# Designing a nanobody against a MarR family regulator

The target is a MarR family transcriptional regulator from Bacillales.

Target sequence: MNQFEQLLIALKQVHESFVDIIQSNDDSGLTHANMFLLFMIHGQGSIKTTDISKYFDITPGAATAIADKLESLGLIARERDKKDRRVVVISLTDQGKEFLQRKRNKNVKLFEEILKDFTYEEITSVISSLQKITQAIAIYKGSK

Starting nanobody, numbered sequentially along the chain: EVQLVESGGGLVQAGGSLRLSCVASGIGVLSLFMAWYRQPPGNERDWVATILGDKTFYADSVKGRFTVSRDNAKNTLYLQMNSLEPEDTATYYCWDVWLDIWGQGTLVTVSS

This is the structural model for those sequences.
Amino acid sequence: MNQFEQLLIALKQVHESFVDIIQSNDDSGLTHANMFLLFMIHGQGSIKTTDISKYFDITPGAATAIADKLESLGLIARERDKKDRRVVVISLTDQGKEFLQRKRNKNVKLFEEILKDFTYEEITSVISSLQKITQAIAIYKGSK
Amino acid sequence: EVQLVESGGGLVQAGGSLRLSCVASGIGVLSLFMAWYRQPPGNERDWVATILGDKTFYADSVKGRFTVSRDNAKNTLYLQMNSLEPEDTATYYCWDVWLDIWGQGTLVTVSS
């Protein structure tokens, strides 16, 4: 098996292991799509409800269902846009911001425990290698 | 002890351009999920642009004029601002959304 096949397998195994351990330790009941929407809202302050389907590559009906769930949990709020009252925007509530911070802290603590025997240098080396891979992919995309 | 440092702000005439930079200090690493915000004098911080991997998103007020980009080799996030107007006057902040770390800000003043 050549080294690039081994690399692809390793990346897939790490990704699947990461998703599995995060999901196993998650007591919120939220899906990955729910969590991603919360992060997208957080990063932008607010987003238009009509943009959710674009960000997730899902139907408008599915986007509405996710937004309804998160609002029912008190994590997001909806308002009409001040410039165009036909447009509905969503933003995080204070509870939503606190939830994301708690979730992040819990995941960091989990990984500190899992990787407790790694040295600082070993962690840094992994980060550096992953960044080089990400950059090589970005360069390839820009050359096409 | 990751710190974000913005630079490139200054005074510019309306219609002009500036490029802002945001670097991570030390052995810090910019995440895939970065944003630019701005705080006009006497107002709250407003979202300007977000970059998530190779995808970019912009506030309606800056679309077509501003471009967010990154150079992973230099560990630097950029905001190219063109066709500046007095309403773009603000302190501009970069934000590592994943790490929840803000820079100190860089002031941009656009004079008429």

All structures and binding outcomes here come from computation, and none has been checked by experiment.

## Trial 1: F33I

What happens when F33I trades an aromatic ring in the binder's CDR1 for a smaller, branched side chain?

Result: The replacement is predicted to improve binding. F33 lies against target F39, M40 and G43, whereas I33 keeps only F39. Elsewhere, binder I27 gains a backbone hydrogen bond to target Q131, and binder V97 reaches target H42, so less bulk may let neighbouring loops settle closer. I33 enters the parent sequence, on which the next trial builds.

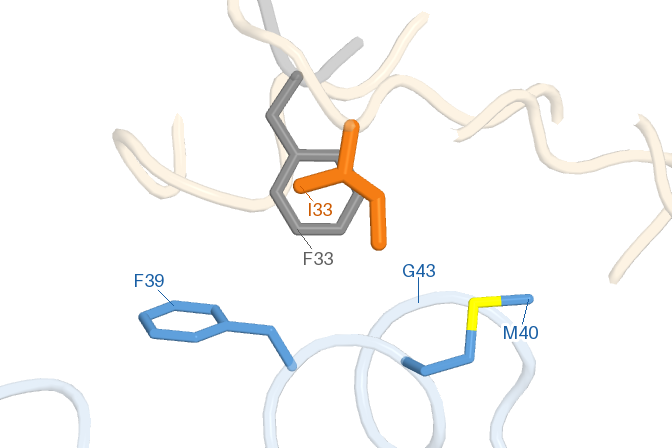
F33I beside target F39, M40 and G43, with the old side chain gray, the new one orange and target residues blue. The close-ups each come from a single predicted structure, whose polar contacts are dashed; the text follows the consensus of the predictions, so the two can differ.

## Trial 2: V29T

How does a hydroxyl fare in CDR1 when V29T leaves the side chain's shape nearly unchanged?

Result: Predicted affinity falls. Binder V29 rests against target Q131, but the variant cannot be placed reliably, so its contacts are unknown. The site may prefer a nonpolar surface. V29 stays.

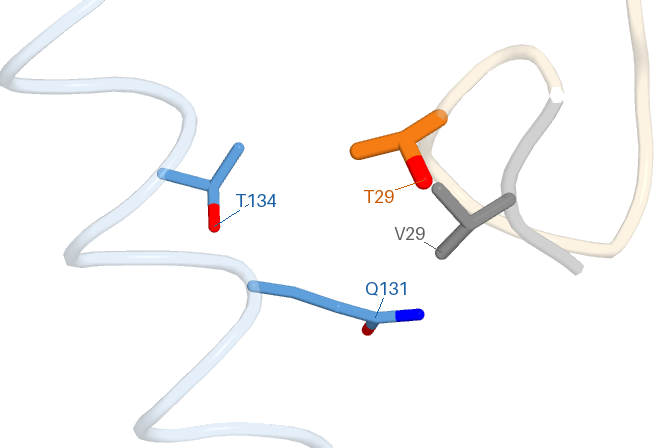
V29T with target Q131 and T134.

## Trial 3: I27F

What does I27F do by bringing a ring into the same loop?

Result: This variant is expected to be a weaker binder. Binder I27 makes a backbone hydrogen bond to target Q131, which phenylalanine could in principle keep. The variant's placement is too uncertain for contacts to explain the loss, and I27 is retained.

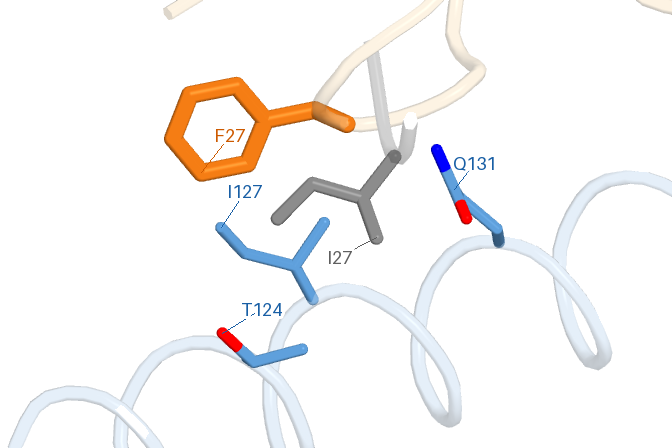
I27F overlaid on the parent's pose, with target T124, I127 and Q131.

## Trial 4: W98Y

In CDR3, W98Y exchanges one aromatic residue for another. Does the kind of ring matter?

Result: Tyrosine comes out ahead in the prediction. In the parent, W98 contacts only target F39. Y98 keeps that contact, leans against target R104 and recovers a backbone hydrogen bond to it that the starting design has. The smaller ring plausibly fits better between the two, and it is carried forward.

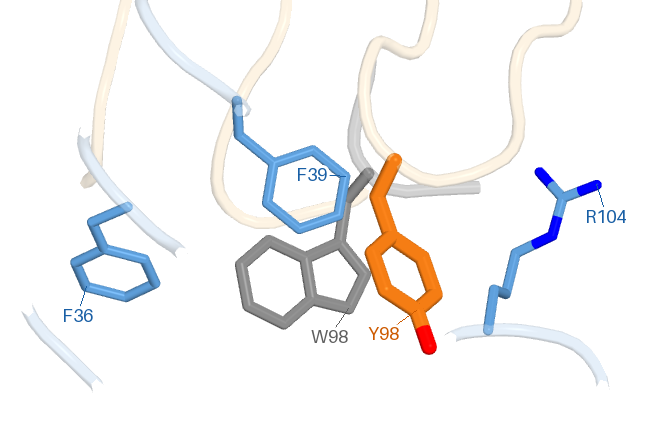
W98Y with target F36, F39 and R104.

## Trial 5: F57I

What follows when F57I removes a ring from the binder's framework?

Result: Computed binding is about the same. F57 touches target M40 and Y55, and I57 keeps both while adding target Q44. Either hydrophobic side chain seems to serve. The parent sequence keeps F57.

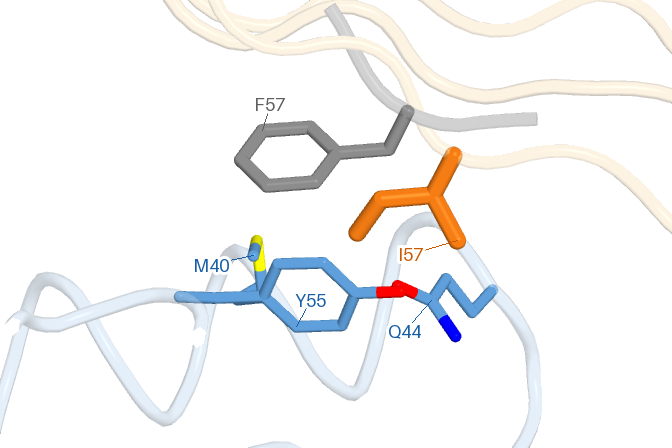
F57I with target M40, Q44 and Y55.

## Trial 6: L52M

How does CDR2 respond to the longer, unbranched side chain of L52M?

Result: Predicted affinity rises. In the parent, L52 only grazes target M40, while M52 settles against both F36 and M40. Methionine's reach and flexibility probably suit this hydrophobic patch. M52 is adopted.

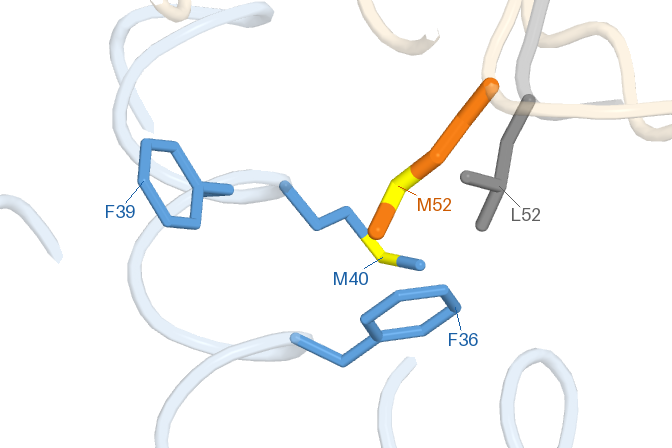
L52M with target F36, F39 and M40.

## Trial 7: Y98L

What if Y98L makes this CDR3 position aliphatic?

Result: Computed binding goes down sharply. L98 still meets target F39 but loses tyrosine's packing and backbone hydrogen bond with target R104. Binder D60 gains a salt bridge to target K48, and binder A73 touches target I139, apparently without making up the loss. Y98 remains.

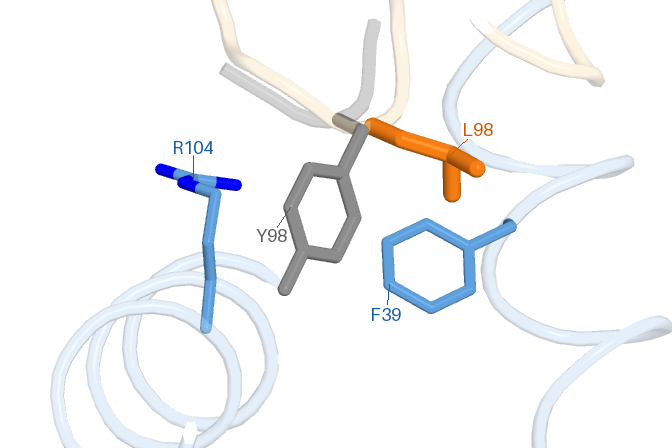
Y98L with target F39 and R104.

## Trial 8: L99Q

One step along CDR3, what comes of introducing a polar amide with L99Q?

Result: The variant is expected to be a stronger binder. Both side chains merely brush target R104, so the contacts do not explain the gain. Glutamine may simply be more comfortable near solvent. Q99 joins the parent sequence.

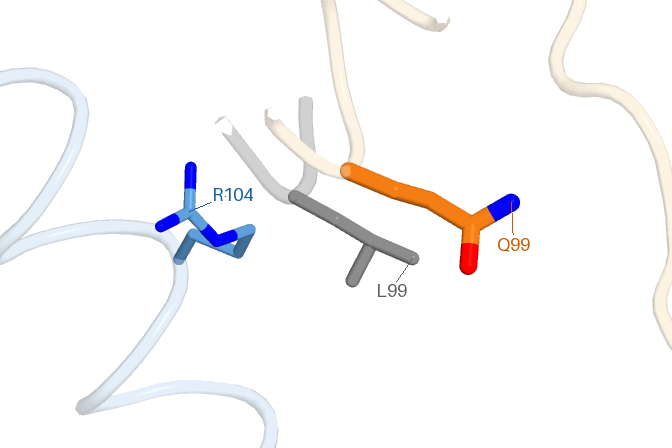
L99Q with target R104.

## Trial 9: M52L and Y98L

How do leucines in CDR2 and CDR3 behave together, as M52L and Y98L?

Result: The pair comes out far behind in the prediction. Like methionine, L52 contacts target F36 and M40. L98 keeps target F39 and the backbone hydrogen bond to R104, but no longer lies against that arginine. Binder L32 now meets target F36, and binder D60 forms a salt bridge with target K48.

Trials 6 and 7 suggest that both replacements contribute, Y98L probably more. Neither is kept.

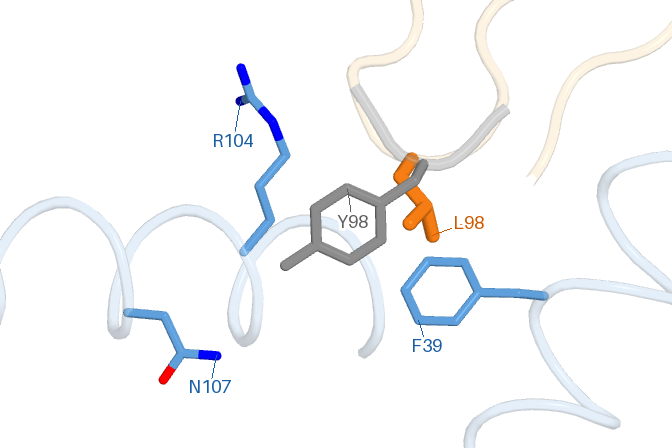
Y98L with target F39, R104 and N107.

## Trial 10: Y98N

What about a small polar residue at this CDR3 site, through Y98N?

Result: It is predicted to impair binding severely. N98 preserves the backbone hydrogen bond to target R104 but gives up packing against F39 and R104. The hydrogen bond alone thus appears insufficient. Tyrosine, the only residue tried here that lies against both, stays.

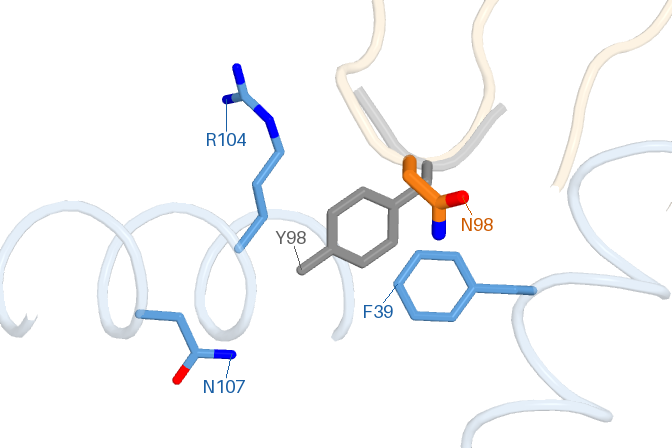
Y98N with target F39, R104 and N107.

## Trial 11: V97I

Does the extra carbon of V97I make a difference in CDR3?

Result: Predicted affinity holds roughly steady. Both residues sit against target H42 and G43, suggesting that the added carbon fits but finds nothing new. V97 is retained.

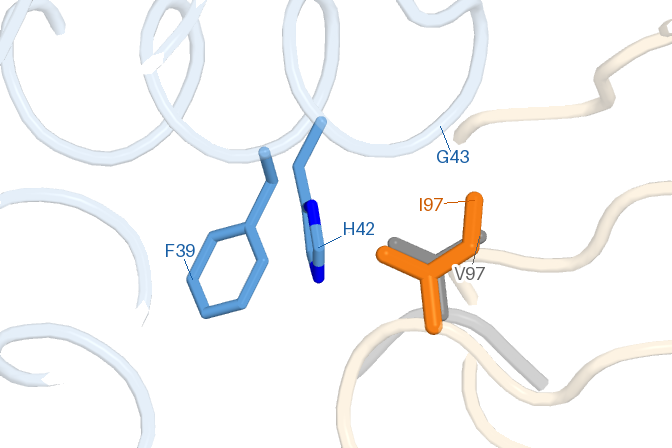
V97I with target F39, H42 and G43.

## Trial 12: T50S and W95F

What happens when two side chains shrink at once, T50S in CDR2 and W95F in CDR3?

Result: Computed binding goes up. Binder position 50 only skims target G43 and Q44, before and after. W95 contacts target H42 and G43, while F95 keeps H42 alone. Meanwhile, binder V97 reaches target F39 and binder D100 gains a hydrogen bond to H42, although binder K63 approaches the like-charged target K54.

CDR3 may seat better with less bulk, but neither replacement can be credited separately. Both enter the parent sequence.

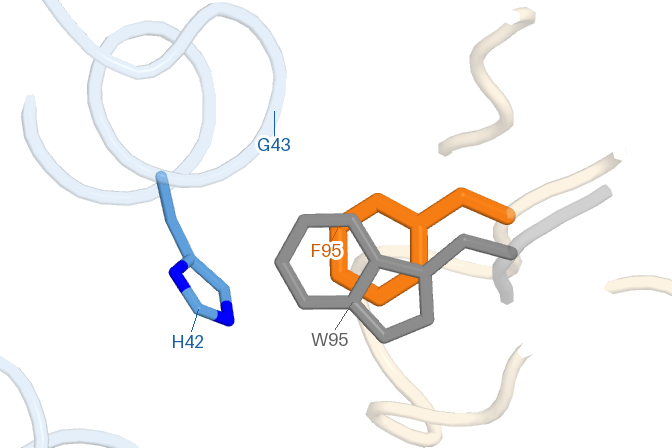
W95F with target H42 and G43.

## Trial 13: A35L

What is the effect of enlarging a small CDR1 residue with A35L?

Result: Leucine comes out behind in the prediction. A35 hardly reaches target G43, whereas L35 presses against G43 and Q44. Binder L32 gains target F36, and binder S50 hydrogen-bonds to Q44. However, binder I33 shifts from target F39 to M40, and binder Y37 loses its packing against G43 and its hydrogen bond to the target G45 backbone. The added bulk seems to displace useful neighbours, so A35 stays.

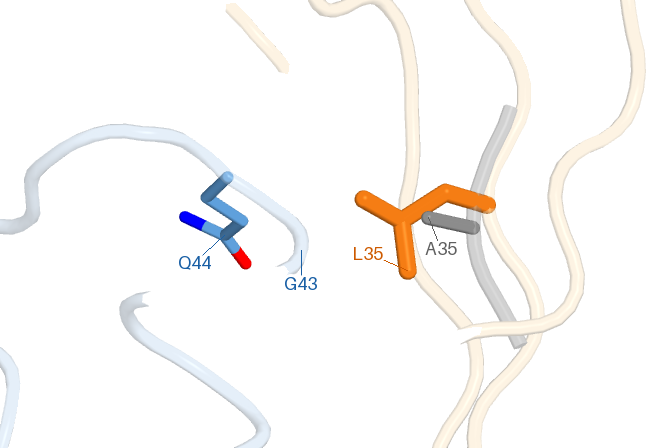
A35L with target G43 and Q44.

## Trial 14: Q99E

How does a negative charge in CDR3, introduced by Q99E, change things?

Result: Predicted affinity falls. Q99 has only glancing contact with target R104, while E99 forms a salt bridge to it, so the contacts leave the loss unexplained. One possibility is that stripping water from the charge costs more than the bridge returns. Q99 is kept.

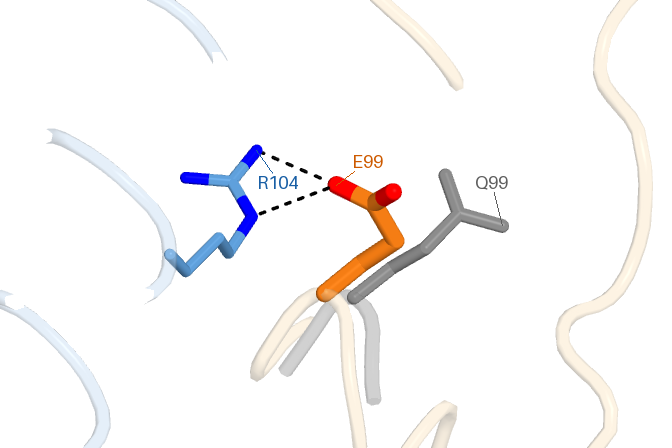
Q99E with target R104.

## Trial 15: F95Y and D100P

What do a hydroxyl and a proline, F95Y and D100P, do to CDR3 together?

Result: The variant is expected to be a much weaker binder. Y95 stays against target H42 and adds a hydrogen bond to it. P100 loses aspartate's hydrogen bond to H42 and only grazes target R104, while binder M52 parts from target F36 and F39. Proline may distort the loop, but the two effects cannot be separated. Both replacements are dropped.

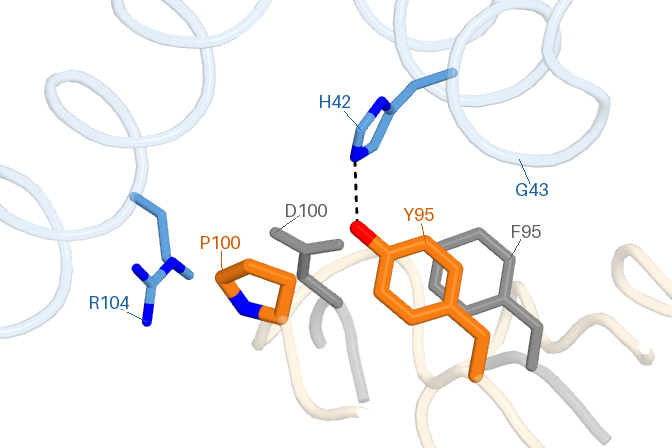
F95Y and D100P with target H42, G43 and R104.

## Trial 16: V29W

How does CDR1 take the much larger side chain of V29W?

Result: The prediction is essentially level. W29 keeps valine's contact with target Q131 and adds L130. Binder I27 gains a backbone hydrogen bond to Q131 but leaves target T124, and binder K63 moves away from target K54. These shifts may offset one another. The parent sequence is unchanged.

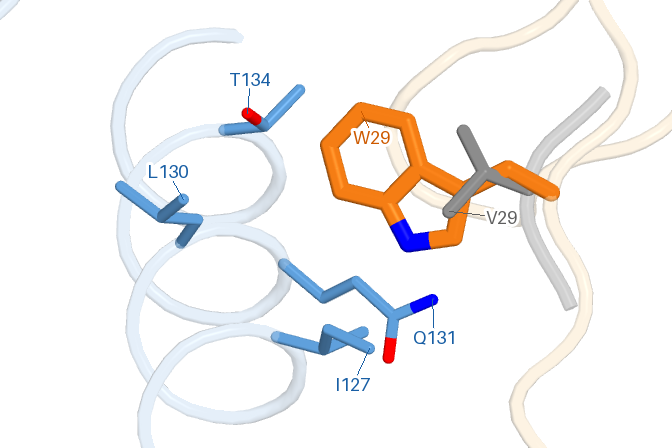
V29W with target I127, L130, Q131 and T134.

## The final design

The best design comes from trial 12 and carries F33I, T50S, L52M, W95F, W98Y and L99Q. It is predicted to bind far better than the starting nanobody, and its interface is modelled with confidence.

Final sequence: EVQLVESGGGLVQAGGSLRLSCVASGIGVLSLIMAWYRQPPGNERDWVASIMGDKTFYADSVKGRFTVSRDNAKNTLYLQMNSLEPEDTATYYCFDVYQDIWGQGTLVTVSS

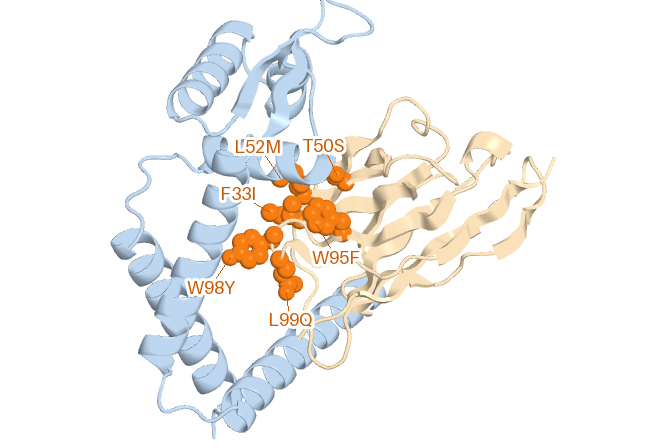
The final complex, with the target pale blue, the binder pale orange and side chains that differ from the start as orange spheres.

## What this target wants from a binder

The predictions favor hydrophobic cover over target F36, F39 and M40, supplied by a compact I33 and a flexible M52 on the binder. Binder position 57 accepts phenylalanine or isoleucine, and 97 accepts valine or isoleucine. Position 98 is more demanding, preferring a tyrosine that spans target F39 and R104, with neutral, polar Q99 beside it.

Around target H42 to G45, modest bulk is favored: binder A35, and S50 together with F95. Binder Y37 and D100 provide hydrogen bonds there, and W47 rests against target Q44. Near target T124 and Q131, the predictions favor binder I27 and a largely nonpolar residue at 29, either valine or tryptophan.

They argue most strongly against leucine or asparagine at binder position 98 and the F95Y and D100P pair, and also against I27F, V29T, A35L and Q99E. An added contact, even a salt bridge, need not raise predicted affinity, so each should be weighed against what happens across the rest of the interface.